Mutating a minibinder against 7,8-dihydroneopterin aldolase

The target, 7,8-dihydroneopterin aldolase from Alphaproteobacteria: MNDTTSASPSQSPRALGGLRHVFIDRLTVMARIGVHAHEKLQPQRLIISVDLTVDDDRTAHHSDDLASVVCYETVVRRIEAFCRGEHINLLETLAEKLAELCLADPRVQSARLRIEKPDAFANAAAVGIAIERFRAASRSAD

The 65-residue starting binder: RIEVIEIDNGYLNAYIYQKGDKEVIVFEDKTEKRWVVSFENGDIKIFTGDDAKEKAKKVAEEYLR

The predicted pose of the binder on its target:
Amino acid sequence: MNDTTSASPSQSPRALGGLRHVFIDRLTVMARIGVHAHEKLQPQRLIISVDLTVDDDRTAHHSDDLASVVCYETVVRRIEAFCRGEHINLLETLAEKLAELCLADPRVQSARLRIEKPDAFANAAAVGIAIERFRAASRSAD
Amino acid sequence: RIEVIEIDNGYLNAYIYQKGDKEVIVFEDKTEKRWVVSFENGDIKIFTGDDAKEKAKKVAEEYLR
């Protein structure tokens, strides 16, 4: 007699290894930031760290195809180009836009960014900001 | 074959143009009221005015042609 424990297929892509971290540690980029109009064309050195959580569908991995996964090389290239191309007054604005860029890929569930200005003060290794944004609806935003 | 990824989430308007191993990213800079073209070699171009978006997109397409 078979004792069925009524084991429904319990599946949550997040709970059972359906998530993957794609991360970039301390990427150096040149970015145009700052409030002075004349100096806005001079790039500054930033250090950017990113940690993305993504859905990791096992069937997508079956094809061994870069288009089927979020690729850290693509993320690096896009961050570099975005930092060079956008002139933003504040680091917080840059971080928000980079997070929005990452979250535009529907496979990305969360984006954590840390942006450092290593050359801002002689007696500090760096100053900067960090944010975390996630795909889940932010109903409490009202 | 130029591929275009459009990003429009209500806060950010951006276009990523790709052909082969070349890429150009076009962004709206809402704070400075301009459109920016970022080339992979580090060059940028900035456009202002009512036609800034279309000029930026055209420059990106011509670079990849």
């Amino acid at each position: 007699m078979n004792d069925t424990t009524s084991a429904s297929p319990s599946q949550s892509p997040r709970a059972l290894g359906g998530l993957r971290h794609v991360f970039i540690d301390r990427l150096t980029v040149m970015a145009r930031i700052g409030v002075h109009a004349h100096e806005k064309l001079q790039p500054q050195r930033l250090i950017i760290s990113v940690d993305l959580t993504v859905d990791d569908d096992r069937t997508a991995h079956h094809s061994d195809d870069l288009a089927s996964v979020v690729c850290y090389e693509t993320v690096v290239r896009r961050i570099e180009a975005f930092c060079r191309g956008e002139h933003i007054n504040l680091l917080e604005t840059l971080a928000e836009k980079l997070a929005e860029l990452c979250l535009a890929d529907p496979r990305v569930q969360s984006a954590r960014l840390r942006i450092e200005k290593p050359d801002a003060f002689a007696n500090a290794a760096a100053v900067g900001i960090a944010i975390e944004r996630f795909r889940a609806a932010s109903r409490s935003a009202d | 074959r130029i591929e275009v990824i459009e990003i429009d989430n209500g806060y950010l308007n951006a276009y990523i143009y790709q052909k082969g191993d070349k890429e150009v990213i076009v962004f709206e800079d809402k704070t400075e009221k301009r459109w920016v073209v970022s080339f992979e070699n580090g060059d940028i171009k900035i456009f202002t005015g009512d036609d800034a978006k279309e000029k930026a997109k055209k420059v990106a397409e011509e670079y990849l042609r």

The site lay on two target helices, one bearing Arg77, Arg78, Ala81, Phe82 and Arg84, the other Glu96, Lys97, Glu100, Leu101 and Ala104, plus the loop residues Gly85 and Glu86. The binder met this surface with its strands and their connecting loops. All structures and outcomes here were computed, and none was tested experimentally.

Each trial mutated the current lead, initially the starting binder, and was compared with it.

1. The predicted effect of Gly10Pro with Ile25Leu was much stronger binding. On binder strand 3, Ile25 had rested against the target's Arg78 and Ala81, whereas Leu25 met Ala81 and Phe82, a more hydrophobic pairing. Loop position 10 made no lasting contact either way, but proline may have stiffened the loop, where neighboring Tyr11 gained a backbone hydrogen bond to the target's Lys97. Either mutation could have been responsible, and both were kept.

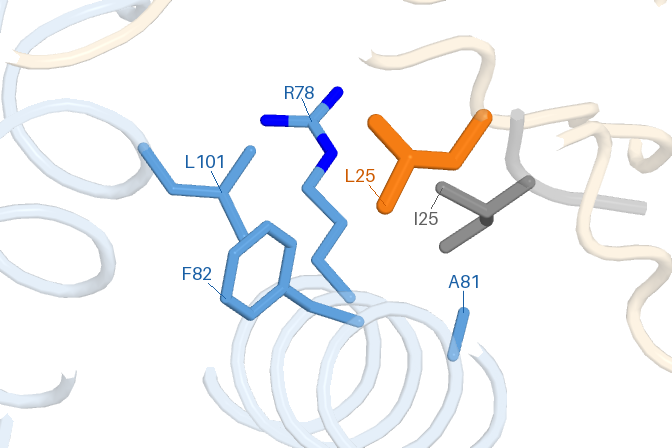
Ile25Leu beside Arg78, Ala81, Phe82 and Leu101, with the old side chain gray, the new one orange and target residues blue. Each close-up shows one of several predicted models, with close polar atoms joined by dashes; the text follows the consensus of the predictions, so the two can differ.

2. Within the binder, Phe27Pro and Glu32Asn sharply decreased predicted affinity. Phe27 on strand 3 had covered the target's Phe82, Gly85 and Glu86, while proline reached only Phe82. Proline also lacks the backbone NH used in strand pairing, so it may have disturbed the sheet. In the loop, Asn32 merely grazed the target's His87, where Glu32 had no persistent contact in this lead.

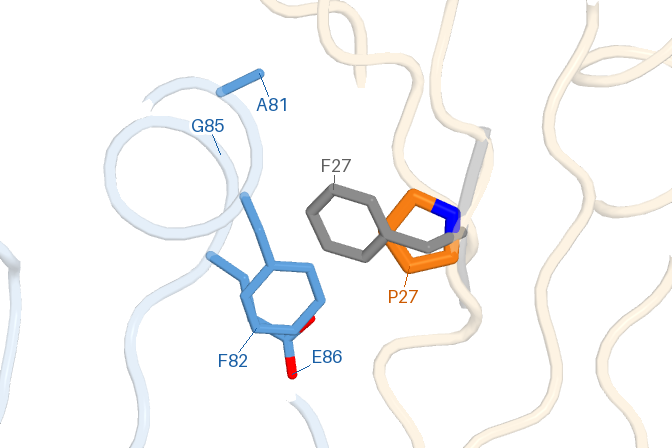
Phe27Pro with target residues Ala81, Phe82, Gly85 and Glu86.

3. Glu32Met with Glu40Asp was predicted to disfavor complex formation, and heavily. The variant could not be placed reliably on the target. Of these two loop residues, only Glu40 had been engaged, in a salt bridge with the target's Arg77. Aspartate keeps the charge with less reach, but the loss could not be assigned to either mutation.

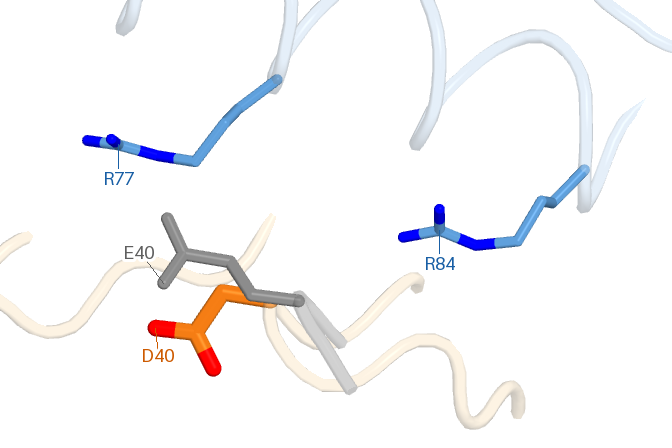
Glu40Asp laid onto the earlier pose, near the target's Arg77 and Arg84.

4. Asn9Ala improved predicted binding and was carried forward. Asn9 on strand 1 had hydrogen-bonded to the target's Glu100, and alanine kept only the packing. However, the binder's Tyr11 and Leu12 both gained backbone hydrogen bonds to Glu100, while Tyr11 traded its bond to the target's Lys97 for packing against it. The smaller side chain apparently let the binder's backbone engage the glutamate instead.

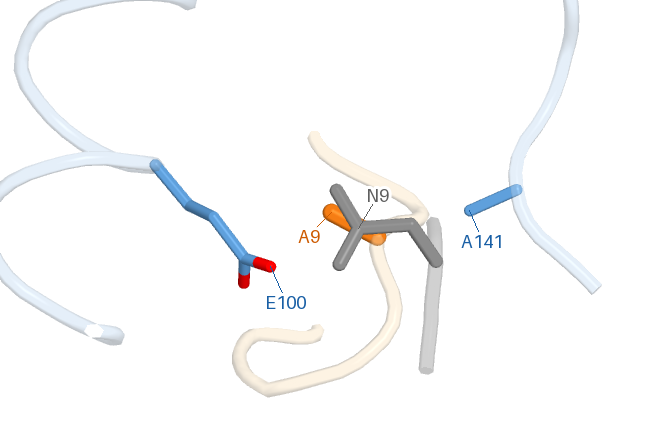
Asn9Ala with the target's Glu100 and Ala141.

5. With Glu40Gln, binding was expected to be comparable, and the current lead stayed. The neutral amide gave up the salt bridge to the target's Arg77 and only brushed Arg84. That suggested the bridge contributed little, and that its loss alone would not explain trial 3.

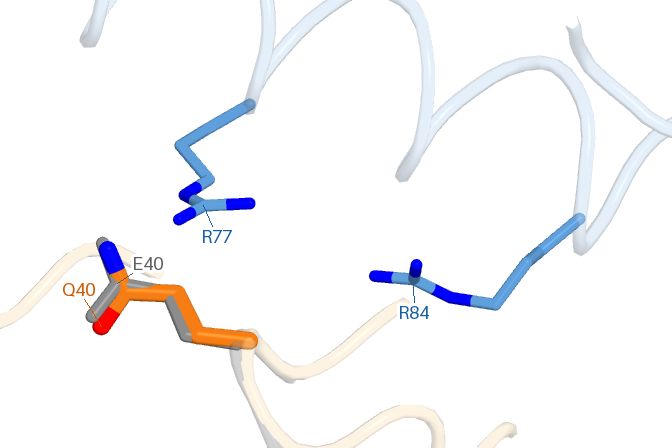
Glu40Gln with the target's Arg77 and Arg84.

6. Gln18Ser with Glu23Tyr underperformed the current lead in the predictions. Gln18 on strand 2 had just reached the target's Arg78, and serine made no regular contact. Glu23 on strand 3 had both lain against Arg78 and formed a salt bridge with it. Tyr23 instead hydrogen-bonded to the target's Arg107 in a different pose, hinting that the charge pair had helped position the binder.

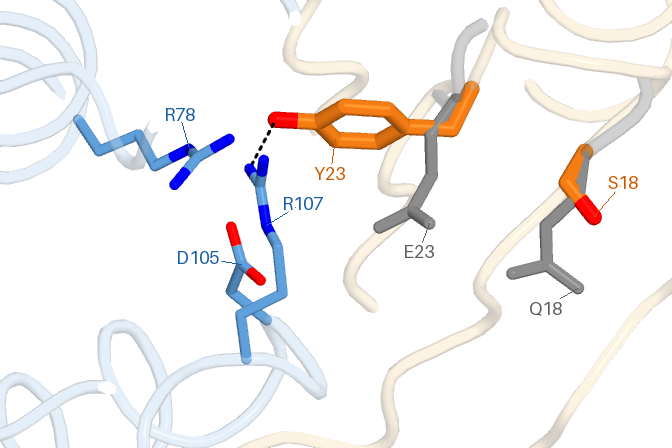
Glu23Tyr and Gln18Ser near the target's Arg78, Asp105 and Arg107, with the old binder laid onto the new pose.

7. The computed effect of Leu12Asn with Phe39Leu was far weaker binding. No dependable pose emerged. Leu12 on strand 2 had nestled against the target's Phe82, Glu100 and Leu101, a largely greasy spot ill suited to a polar amide. Phe39 on strand 4 had bonded to the target's Arg84 through its backbone, which leucine could also do in principle. That made Leu12Asn the likelier cause, though it was not isolated.

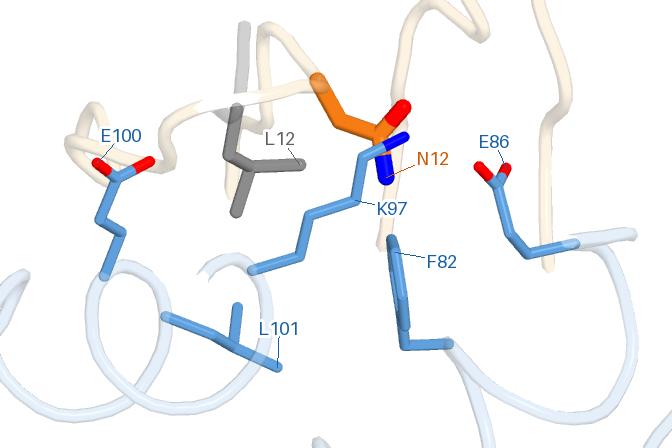
Leu12Asn laid onto the earlier pose, among the target's Phe82, Glu86, Lys97, Glu100 and Leu101.

8. The Glu23Ile change greatly decreased the binder's predicted affinity. Isoleucine suits a strand but cannot pair with the charge of the target's Arg78. The binder again took a different pose, with Ile23 only skimming the target's Arg107. As a lone mutation, this supported the idea of Glu23 as an anchor.

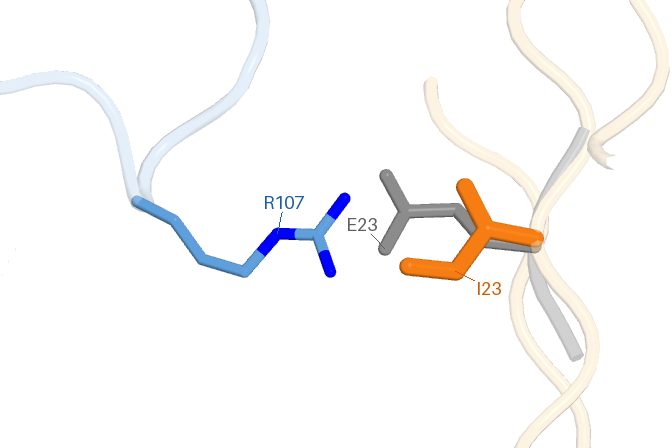
Glu23Ile near the target's Arg107, with the old binder laid onto the new pose.

9. Ala9Leu with Arg34Glu was expected to make complex formation much less favorable. Leu9 still leaned on the target's Glu100, though its bulk may have been unwelcome. Arg34 on strand 4 had donated a hydrogen bond to the backbone of the target's Gly85. Glutamate cannot do that and held no contact, and its charge may have been repelled by the target's nearby Glu86.

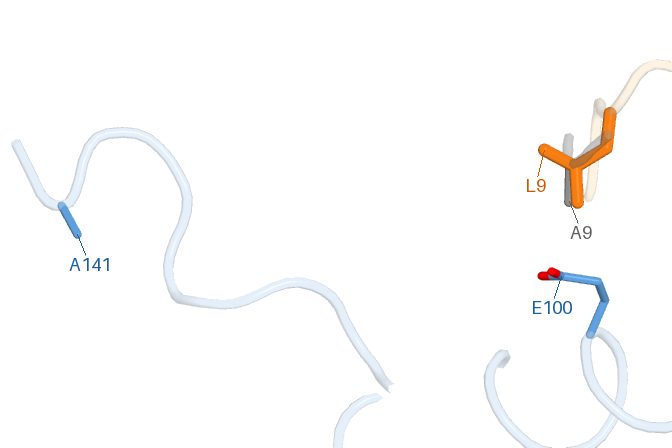
Ala9Leu with the target's Glu100 and Ala141.

10. Leu12Phe with Glu23Gln severely weakened predicted binding. The model found no convincing arrangement of the complex. The pair put a larger residue against the target's Phe82 and Leu101 and removed the charge facing Arg78, and either could have done the damage.

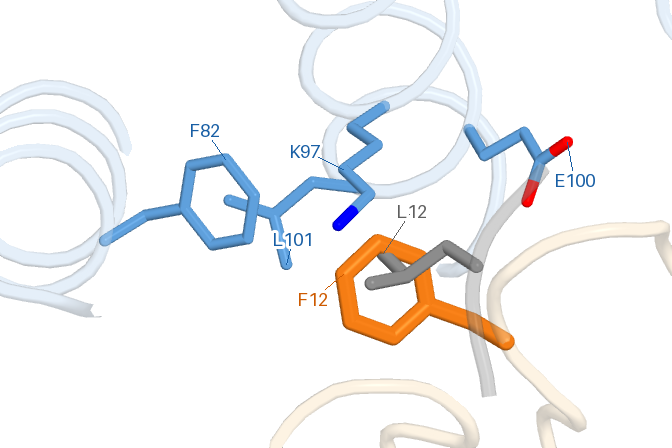
Leu12Phe with the target's Phe82, Lys97, Glu100 and Leu101.

11. With Leu12Phe alone, binding was predicted to be far poorer. The ring met the target's Phe82, Lys97 and Glu100, but leucine's contact with Leu101 and its backbone bond to Glu100 were gone. The pose shifted, the binder's Ile44 left the target's Arg84, and a new salt bridge from Arg34 to the target's Glu86 did not compensate. This spot seemed to select for size and shape as well as hydrophobicity.

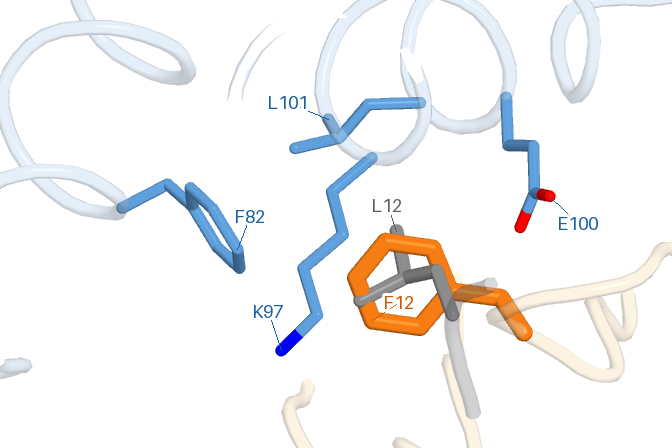
Leu12Phe as a single mutation, with the target's Phe82, Lys97, Glu100 and Leu101.

12. Phe27Tyr with Ser38Glu fell far below the current lead in the predictions. No trustworthy pose was obtained. Tyrosine added a hydroxyl to the ring that had lain over the target's Phe82, Gly85 and Glu86. On strand 4, little Ser38 had sat against the target's Ala81 and hydrogen-bonded to its backbone, a role a long, charged glutamate would struggle to fill. Their effects could not be separated.

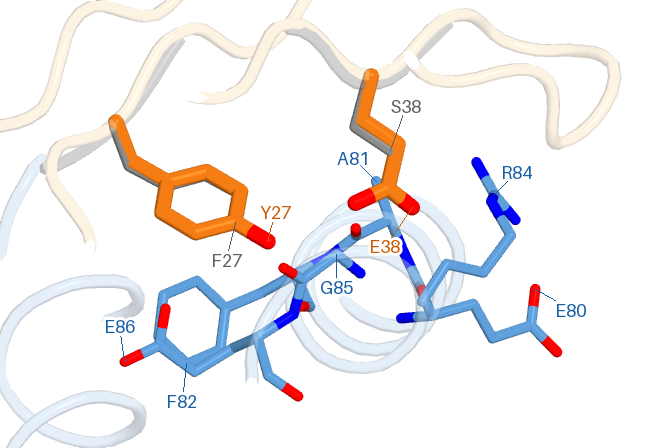
Phe27Tyr and Ser38Glu laid onto the earlier pose, near the target's Glu80, Ala81, Phe82, Arg84, Gly85 and Glu86.

13. The predicted effect of Asp29Gly with Thr31Asn was stronger binding, and both loop mutations joined the current lead. Asp29 had pressed its negative charge against the target's Glu86, which glycine hardly contacted. Asn31 lost threonine's faint contact with the target's His87. The binder's Arg34 now packed and formed a salt bridge with Glu86 as Phe27 withdrew from it, and Tyr11 regained its backbone bond to the target's Lys97. Swapping repulsion for attraction was a plausible explanation, although Asn31 may have contributed.

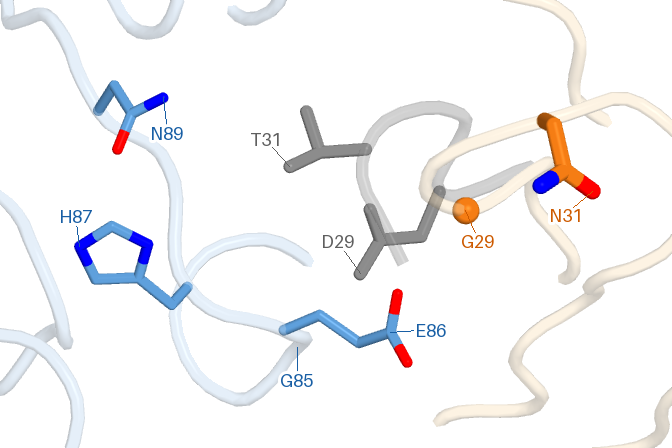
Asp29Gly and Thr31Asn with the target's Gly85, Glu86, His87 and Asn89.

14. Within the binder, Leu25Phe cut predicted affinity steeply. The ring kept leucine's contacts with the target's Ala81 and Phe82 and even reached Leu101, but the binder's Glu23 stopped packing against the target's Arg78. The extra bulk probably disturbed the neighboring fit by more than the added contact was worth.

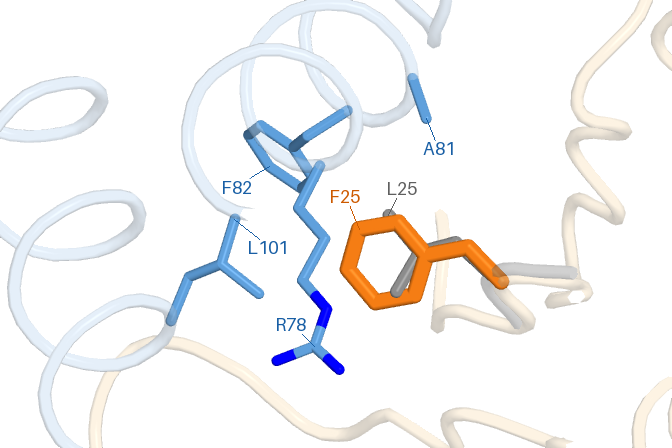
Leu25Phe with the target's Arg78, Ala81, Phe82 and Leu101.

15. Glu23Tyr by itself was predicted to disfavor complex formation to a large degree. The salt bridge to the target's Arg78 disappeared and the pose changed, leaving tyrosine with only glancing contacts to Arg78, Asp105 and Arg107. An aromatic ring can stack on arginine, but here it seemed a poor substitute for the opposite charge.

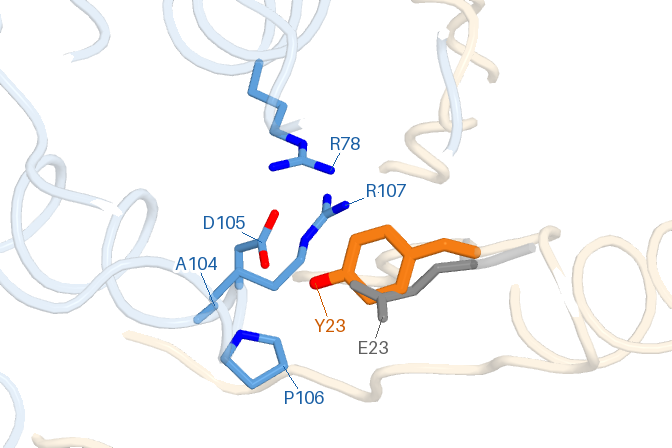
Glu23Tyr near the target's Arg78, Ala104, Asp105, Pro106 and Arg107, with the old binder laid onto the new pose.

16. Tyr11Phe with Arg34Trp greatly weakened predicted binding. The binder's placement became uncertain. Tyr11 had lain along the target's Glu96, Lys97 and Glu100, and its hydrogen bonds to the last two came from the backbone, which phenylalanine shares. Tryptophan could not reproduce Arg34's salt bridge to the target's Glu86, making it the more obvious suspect, though the lost hydroxyl might also have mattered.

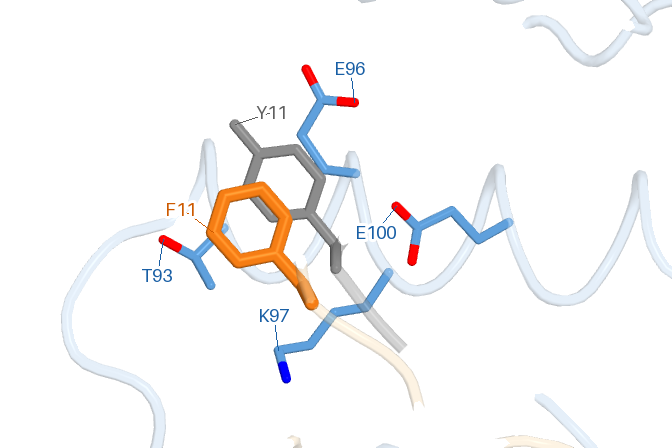
Tyr11Phe with the target's Thr93, Glu96, Lys97 and Glu100.

17. With Pro10Gly and Gly29Asp, both returns to starting residues, binding was expected to be much poorer. Asp29 again crowded the like-charged Glu86 of the target, and Gly10 lost proline's light touch on Glu100. The pose shifted, and the binder's Tyr11 lost its backbone bonds to Lys97 and Glu100 along with its packing against Glu100. A floppier loop, renewed repulsion or both could account for this.

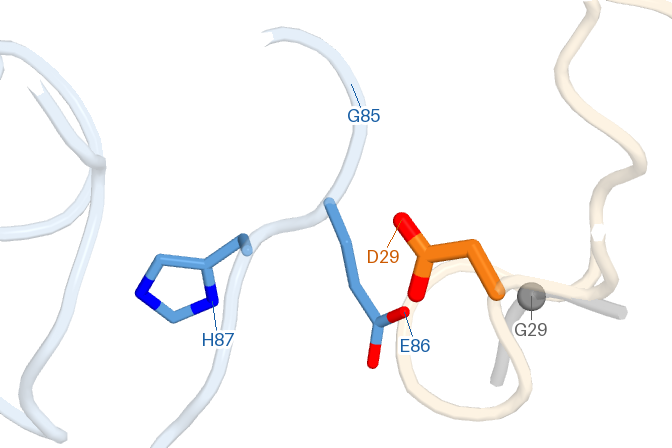
Gly29Asp with the target's Gly85, Glu86 and His87.

18. Arg34Phe with Ile44Val trailed the current lead by a wide margin in the predictions. No pose could be assigned with confidence. Phenylalanine removed the positive charge facing the target's Glu86, while valine shortened the strand 5 side chain resting on Arg84. Every replacement of Arg34 had accompanied a large loss, but always alongside another mutation, so its importance remained an inference.

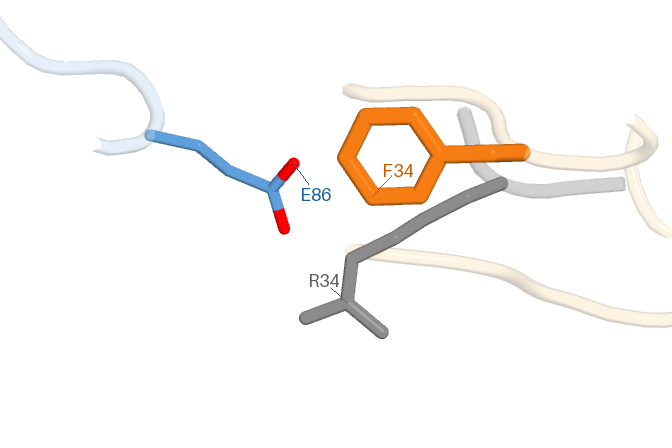
Arg34Phe laid onto the earlier pose, beside the target's Glu86.

The best design overall came from trial 13 and carried Asn9Ala, Gly10Pro, Ile25Leu, Asp29Gly and Thr31Asn. It was predicted to bind far better than the starting binder, with a confidently modelled interface.

Its sequence: RIEVIEIDAPYLNAYIYQKGDKEVLVFEGKNEKRWVVSFENGDIKIFTGDDAKEKAKKVAEEYLR

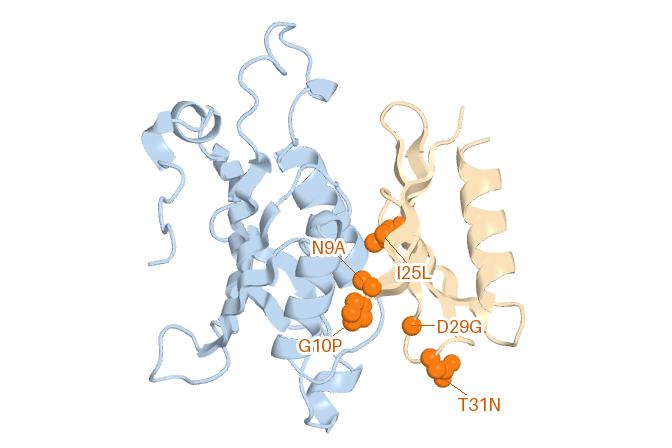
The whole final complex, with the target pale blue, the binder pale orange and side chains that differ from the start as orange spheres.

For this target, the predictions favored a closely fitted hydrophobic center: binder Leu12 and Leu25 against the target's Ala81, Phe82 and Leu101 patch, with Phe27 over Phe82 and Gly85. Phenylalanine at 12 or 25 appeared too large. Beside the target's Glu100, they favored a small alanine at binder position 9, with the backbones of Tyr11 and Leu12 supplying hydrogen bonds, possibly helped by Pro10.

Around that center, the clearest preference was for binder Glu23 opposite the target's Arg78, whereas the charge on binder Glu40 looked dispensable. With less certainty, the predictions favored binder Arg34 facing the target's Glu86 and a small hydrogen-bond donor, Ser38, against the target's Ala81. They argued against proline at strand position 27, acidic binder residues near Glu86, and extra bulk or lost charge at positions that already fitted.